# Side-chain swaps in a minibinder against a DUF7124 domain-containing protein

The target, a DUF7124 domain-containing protein from unclassified Halobacteriales: MAPAAGTMTLVIGFGALRRLADPAAAVADAENWSAALGVTAEDGTELRTFLDRNGVDPGFVAGGERLVNALVTVRQRVTTDRHVFVGATPEERSIAENVGWEYLPVEDAAERAGWAITDGGDGTGDGADADINVDGDSEG

The starting 74-residue minibinder: QPFIYLSLRSANRLRKLLRFLSRYASSRRHRRQYAYASAFLEETKRYYRERLASPEGARLSAEERAAIEEFLRQ

Predicted complex (target, then binder):
């Protein structure tokens, strides 16, 4: 389904970003239908290393702080009709909604956008992934 | 250490937009939004200065380093 016509800021959390099989392609794709696209992580050094190694070039990056603070800051810096956070955990959902962001689980975002994800992995591609059952598919 | 920064492409685009719109920002709300965007550019400059000075900066290609240096000169 195509995104709504209004302007949207999309921020992908690092946990969600690491779940994508081709994060560079997903970010480039999302930039085509978002007015602003960013990535955030509490561990700023790890995020920076990941972006460099994978050739991921979002429009902005926010990191090194708690998610709630990053989302408040981005909302102040980037004024669009909607602010949507793509996340991986229920805790992230609660945080995003408390500061006026819409929440979209990464599995749902990937399904709607046609992005492949690594099922059950840890986001690096090195862990055991196919045979480990991750039962919390709705927890985000 | 918290940080927020724009990609070089986004930062250059925002700089051009802000120069253009500075002639037309007439309301207090627009001037406040303008100040926030300018602060975003300054945060971005700080980030890239730190990156050039860091050990990670040694791994930048000549092309990447030149793009950062050009952005910082403007």
């Amino acid at each position: 389904m195509a995104p709504a016509a209004g302007t949207m800021t999309l921020v992908i959390g690092f946990g969600a970003l690491r779940r994508l099989a081709d994060p560079a392609a997903a970010v480039a794709d999302a930039e085509n239908w978002s007015a602003a696209l960013g990535v955030t992580a509490e561990d700023g050094t790890e995020l920076r290393t990941f972006l460099d190694r994978n050739g991921v070039d979002p429009g902005f990056v926010a990191g090194g702080e708690r998610l709630v603070n990053a989302l408040v800051t981005v909302r102040q810096r980037v004024t669009t009709d909607r602010h949507v956070f793509v996340g991986a955990t229920p805790e992230e959902r609660s945080i995003a909604e408390n500061v006026g962001w819409e929440y979209l689980p990464v599995e749902d975002a990937a399904e709607r956008a046609g992005w492949a994800i690594t099922d059950g992995g840890d986001g690096t591609g090195d862990g055991a992934d196919a045979d480990i059952n991750v039962d919390g598919d709705s927890e985000g | 250490q918290p940080f927020i920064y724009l990609s070089l492409r986004s930062a250059n685009r925002l700089r051009k937009l802000l120069r253009f719109l500075s002639r037309y920002a007439s309301s207090r709300r627009h001037r406040r939004q303008y100040a926030y965007a300018s602060a975003f550019l300054e945060e971005t400059k700080r980030y890239y200065r730190e990156r050039l000075a860091s050990p990670e900066g040694a791994r930048l290609s000549a092309e990447e380093r030149a793009a950062i240096e050009e952005f910082l000169r403007q």

The site centres on a target strand, F60 to G63, and the nearby helices carrying R48 and R77. The binder lays its own strand alongside, with backbone hydrogen bonds from F3, Y5 and the loop residue S7 to target G63, V61 and G59, respectively. Binder F40 rests against target F60 and R77, while binder E43, R51 and E56 form salt bridges with target R77, D52 and R48.

All structures and binding effects here are a prediction model's presumably reasonable guesses, not measurements. Each candidate is built on and compared with the parent sequence, meaning the best design so far, and swap positions always refer to the binder.

## Candidate 1: I4F, S7Y, R51N

Next to the parent sequence, the variant with I to F at position 4, S to Y at position 7 and R to N at position 51 is predicted to bind far worse. No reliable pose emerges. The small binder S7 sits against target G59, where a tyrosine ring may not fit, and asparagine lacks the charge for the salt bridge to target D52.

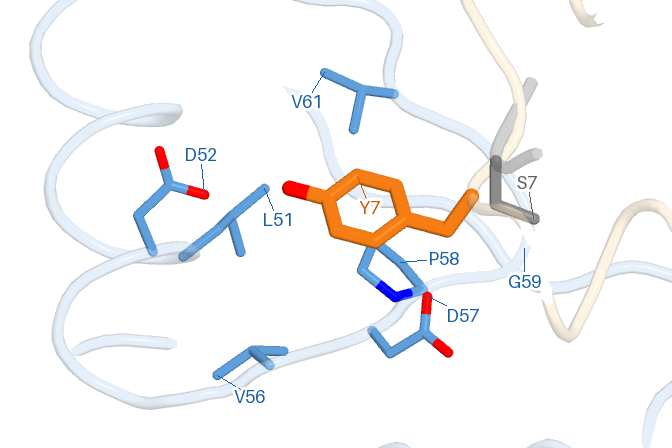
S to Y at position 7, with the old side chain gray, the new one orange, and target residues including D57, P58 and G59 blue. Dashes in these pictures mark polar contacts in a single prediction; some don't hold up in repeat predictions, and the text doesn't count them.

## Candidate 2: Q1K, F3P, S7D

Predicted affinity drops sharply after Q to K at position 1, F to P at position 3 and S to D at position 7. The model cannot place this binder confidently. Proline has no backbone NH and suits strands poorly, so it plausibly disrupts the pairing with target G63. Aspartate also puts a charge where serine fits against target G59.

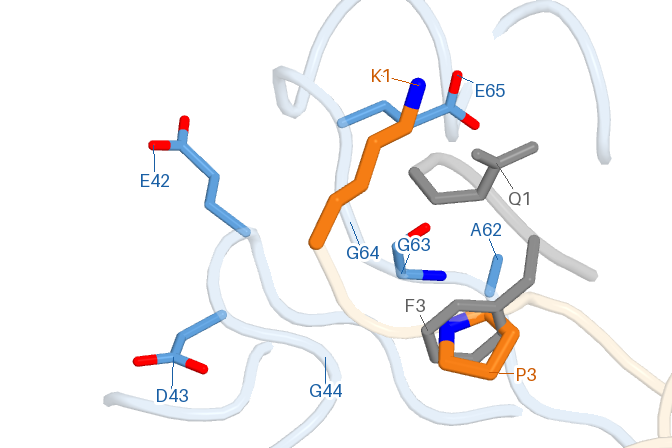
F to P at position 3 and Q to K at position 1, laid onto the parent pose near target G44, G63 and G64.

## Candidate 3: Y5F, R51F, E56P

For Y to F at position 5, R to F at position 51 and E to P at position 56, the model expects binding to fall steeply. The new pose is uncertain. Position 5 loses only a hydroxyl, but the other swaps remove the charges that pair with target D52 and R48, and proline may distort the binder's third helix.

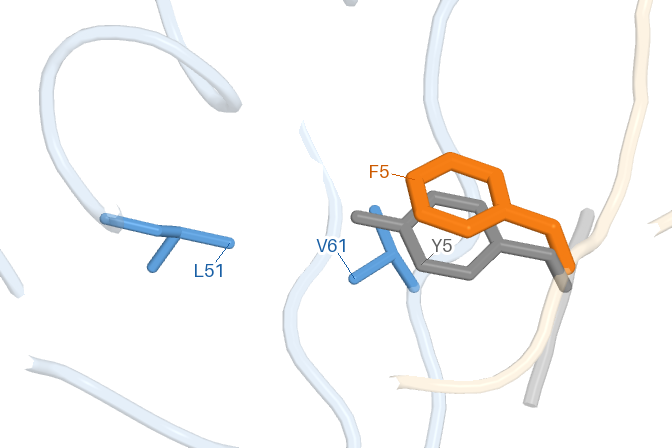
Y to F at position 5, with target L51 and V61.

## Candidate 4: S10T, E43F, E56N

The sequence containing S to T at position 10, E to F at position 43 and E to N at position 56 is modelled as binding much more loosely. It finds no convincing placement. Target R77 and R48 each lose an acidic partner, and threonine's extra methyl might crowd the spot where binder S10 hydrogen-bonds to the backbone of target G59.

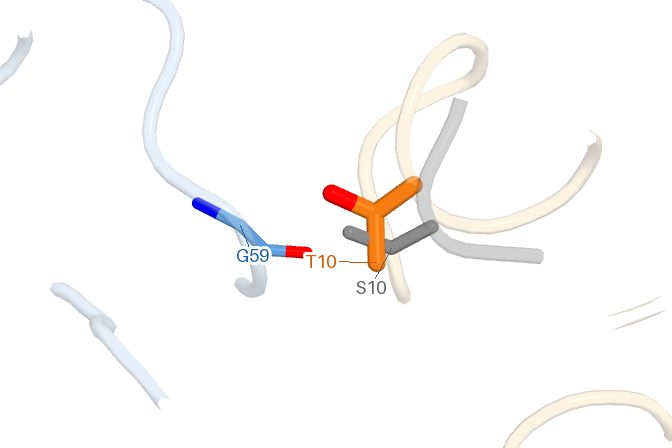
S to T at position 10, with target G59.

## Candidate 5: I4L, Y36N, S38L, E43D

Carrying I to L at position 4, Y to N at position 36, S to L at position 38 and E to D at position 43, the binder is greatly improved in predicted binding. This becomes the parent sequence.

Binder L4 keeps the contact with target A62 and also reaches R77. In the binder's second helix, Y36 only grazes the target, whereas the smaller N36 lies against target R77 and hydrogen-bonds to T79. Binder D43 keeps the R77 salt bridge with a shorter side chain, and L38 makes no steady contact.

Elsewhere, binder A39 meets target R77, binder F3 meets G64, and binder Y5 hydrogen-bonds to R48, while the bridge to target D52 disappears. A closer fit around R77 is a reasonable explanation, though no single swap can take the credit.

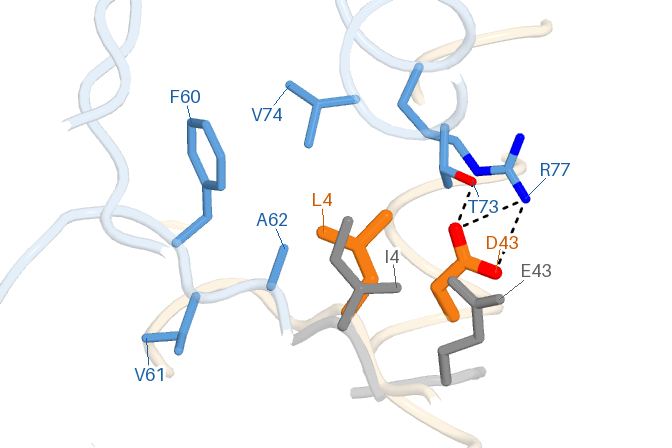
I to L at position 4 and E to D at position 43, with target residues including A62 and R77.

## Candidate 6: P2K, Y47T, R51W

The predicted change in binding for P to K at position 2, Y to T at position 47 and R to W at position 51 is a large decrease. Contacts explain little, since there is no trustworthy pose, binder Y47 only brushes target R48, and removing R51 should ease repulsion from that same arginine. Perhaps the rigid P2, which lies against target E65, helps position the binder's strand.

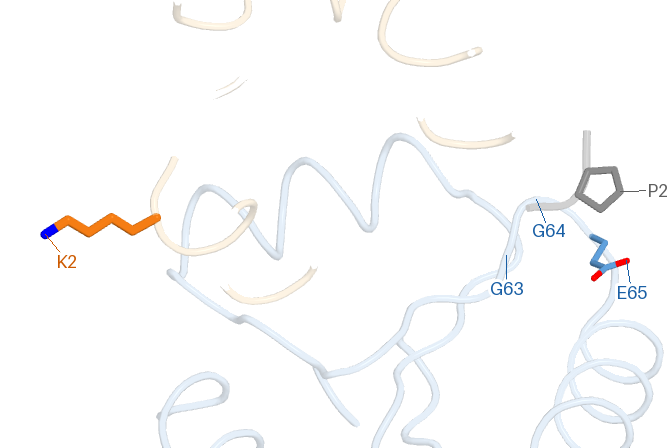
P to K at position 2, laid onto the parent pose beside target G63, G64 and E65.

## Candidate 7: F40Y, D43S

Compared with the parent sequence, the variant with F to Y at position 40 and D to S at position 43 is expected to bind far worse. Its placement is unresolved. Binder F40 nestles against target F60, R77 and V78, where an added hydroxyl could be costly to bury, and serine cannot replace the salt bridge to R77. Either swap or both could be responsible.

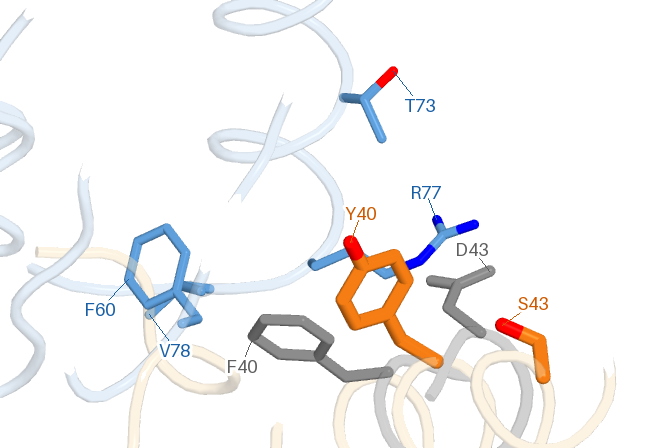
F to Y at position 40 and D to S at position 43, overlaid on the parent pose with target F60, T73, R77 and V78.

## Candidate 8: F3L, R9H, D43T, R51L

Computed affinity decreases greatly following F to L at position 3, R to H at position 9, D to T at position 43 and R to L at position 51. No dependable complex results. In the parent, binder R9 pairs with target E31 and D57, and binder D43 with target R77. Mostly neutral histidine and uncharged threonine probably forfeit those bridges, while leucine may cover target G44 and V61 to G64 less well than a flat ring.

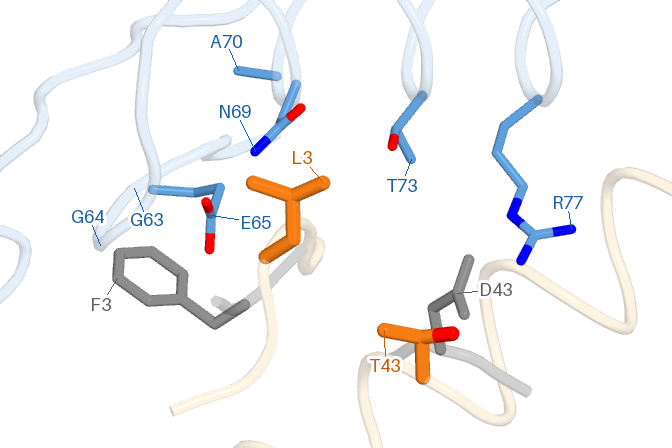
F to L at position 3 and D to T at position 43, with target residues including G63, T73 and R77.

## Candidate 9: L4F, L6F, R9E

With L to F at positions 4 and 6 and R to E at position 9, the model expects binding to fall a long way. It settles on no clear pose. Reversing the charge at position 9 would set an acid against target E31 and D57, and two new rings may crowd the paired strands.

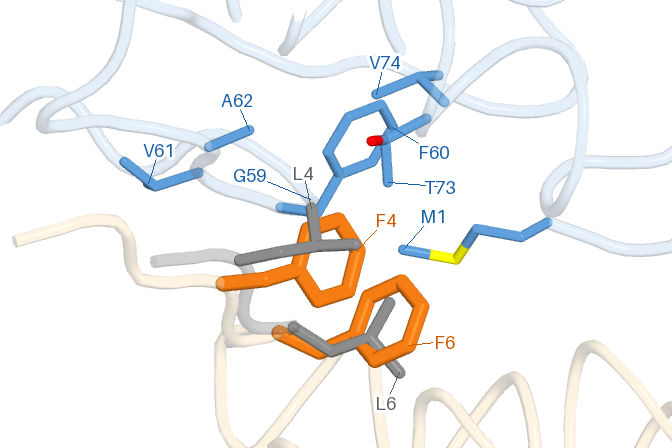
L to F at positions 4 and 6, with target residues including G59, F60 and A62.

## Candidate 10: F3V, F40I

The sequence with F to V at position 3 and F to I at position 40 is predicted to hold the target far more loosely. Binder V3 keeps the backbone bond to target G63, but its packing shrinks to E65 alone. Binder I40 still touches target R77 but loses F60 and V78, and binder N36 and A39 also stop packing against R77. This suggests that strand pairing needs support from broad side-chain coverage.

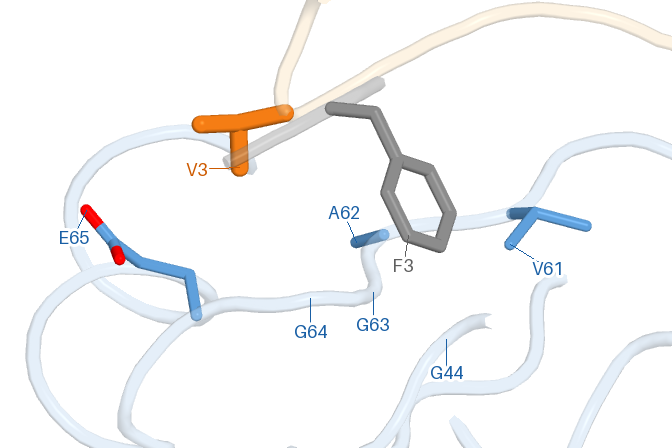
F to V at position 3, with target G44 and V61 through E65.

## Candidate 11: L4A, L6N, F40D

Carrying L to A at position 4, L to N at position 6 and F to D at position 40, the binder is severely impaired in modelled binding. It has no well-defined pose. All three swaps remove hydrophobic surface, and aspartate would likely pay heavily to shed its water beside target F60 and V78, even with R77 nearby.

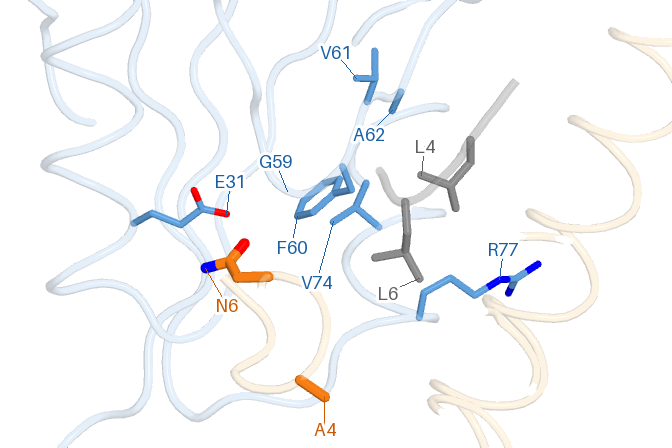
L to A at position 4 and L to N at position 6, overlaid on the parent pose near target F60, A62 and R77.

## Candidate 12: F3I, L6Q, Q33F, A39L

For F to I at position 3, L to Q at position 6, Q to F at position 33 and A to L at position 39, the computed change in binding is a steep decrease. With the pose in doubt, the old contacts are the only guide. Position 3 loses its broadly packed ring, and leucine may be too bulky where binder A39 meets target R77.

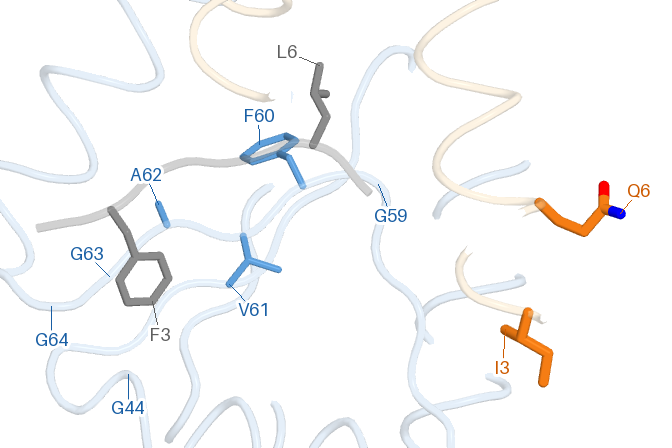
F to I at position 3 and L to Q at position 6, laid onto the parent pose with target G44 and G59 through G64.

## Candidate 13: L4F, L6T, F40G

Next to the parent sequence, the variant with L to F at position 4, L to T at position 6 and F to G at position 40 is predicted to bind much worse. It docks without confidence. Glycine removes the ring that covers target F60 and V78 and may loosen the binder's second helix, while phenylalanine may fit poorly beside target A62.

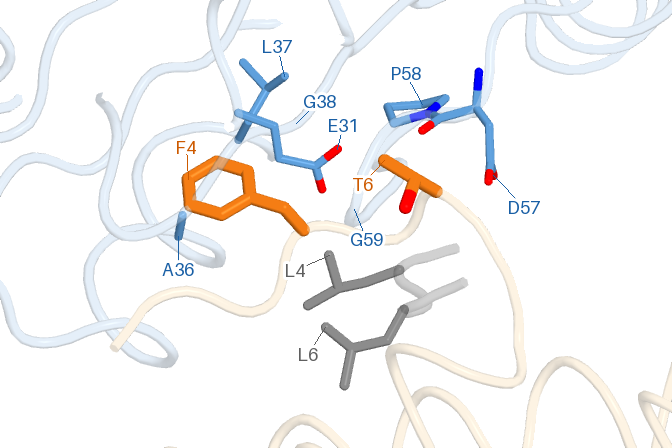
L to F at position 4 and L to T at position 6, overlaid on the parent pose with target residues including E31, D57 and G59.

## Candidate 14: L8I, R15L

Predicted affinity increases following L to I at position 8 and R to L at position 15, and both swaps join the parent sequence. These positions lie in the binder's first helix and make no steady target contact before or after. Binder S7 regains its packing against target G59, so the effect may be indirect, perhaps through how the helix sits.

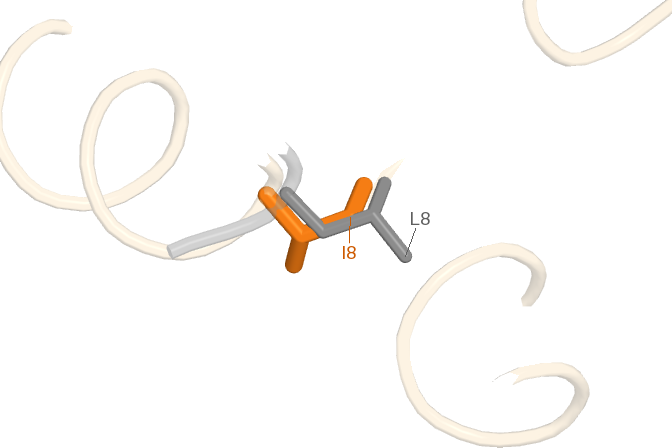
L to I at position 8, with no target residue close enough to draw.

## Candidate 15: L14A, S22A, N36D, E50R

For L to A at position 14, S to A at position 22, N to D at position 36 and E to R at position 50, the model expects binding to fall sharply. Of these, only N36 engages the target, lying against R77 and hydrogen-bonding to T79 and the Q76 backbone. D36 keeps none of this, possibly because a carboxylate cannot donate hydrogen bonds as an amide does. Binder F3 also shifts from target G44 and G63 toward E65, A70 and T73. Position 36 is the natural suspect, although it is not tested alone.

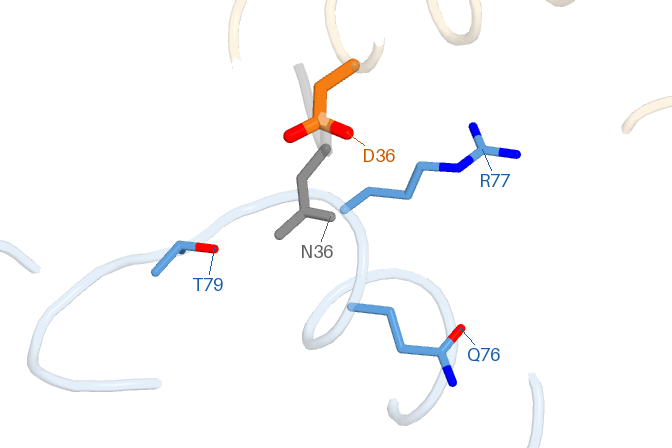
N to D at position 36, with target Q76, R77 and T79.

## Candidate 16: P2Y, L4W, Y5S, L17T

The sequence containing P to Y at position 2, L to W at position 4, Y to S at position 5 and L to T at position 17 is expected to bind much more loosely. No credible pose appears. Tryptophan may overfill the space by target A62 and R77, and serine is probably too short to keep the hydrogen bond to target R48. Position 17 lacks steady target contact but could affect the fold.

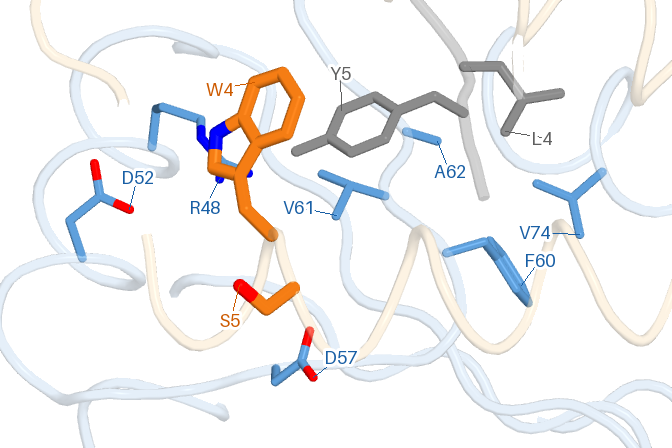
L to W at position 4 and Y to S at position 5, laid onto the parent pose near target R48, V61 and A62.

## Candidate 17: L6M, L14A, A37T

Carrying L to M at position 6, L to A at position 14 and A to T at position 37, the binder is improved in predicted binding, and all three swaps are kept. The contacts do not readily explain why. Like their predecessors, M6 only skims target G59 and F60, T37 only skims target R77, and A14 has no steady contact. Binder F3 gains packing against target R48, while the hydrogen bonds from binder Y5 to R48 and binder N36 to Q76 are lost. A14 also appears in candidate 15, so it seems unlikely to explain that drop by itself.

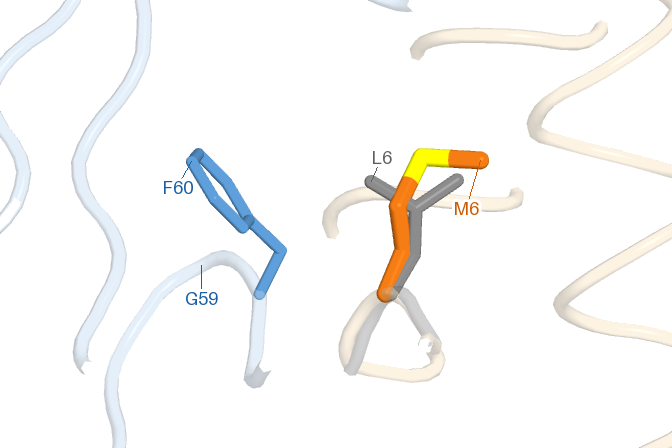
L to M at position 6, with target G59 and F60.

## The final design and what this target wants

Candidate 17 is the best overall, combining its swaps with those of candidates 5 and 14, and is predicted to bind far better than the start.

Its sequence: QPFLYMSIRSANRALKLLRFLSRYASSRRHRRQYANTLAFLEDTKRYYRERLASPEGARLSAEERAAIEEFLRQ

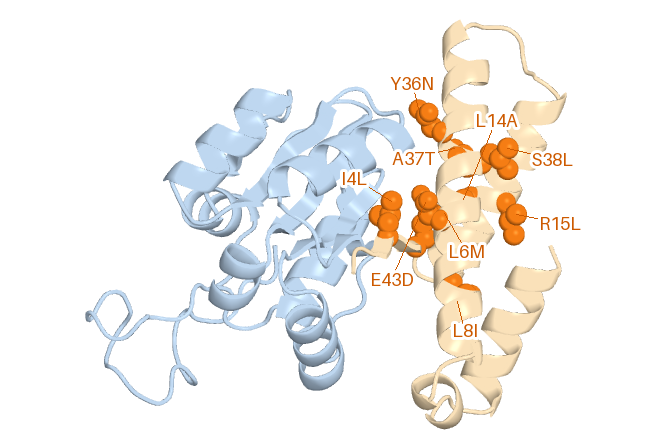
The final complex, with the target pale blue, the binder pale orange and side chains that differ from the start as orange spheres.

The predictions favor a binder strand and adjoining loop that pair with target G59 to G63, using a flat phenylalanine at position 3, leucine at 4, tyrosine at 5, and a small serine at 7, backed by another at 10. They also favor a second helix fitted around target R77, with an amide at binder position 36, a small alanine at 39, phenylalanine at 40 to cover target F60 and V78, and an acid at 43. Around the edge, binder R9 pairs with target E31 and D57, binder R13 with E31, and binder R29 with D81.

Predicted binding is much worse in candidates that replace binder F3 or F40, put an aromatic ring at position 4, enlarge S7 or S10, lose the original charge at 9 or 43, or make position 36 acidic. Those swaps all come with others, so treat them as cautions rather than separately proven rules. Positions without steady target contact, such as 8 and 15, are also worth varying, since the predictions can improve while the main contact residues stay the same.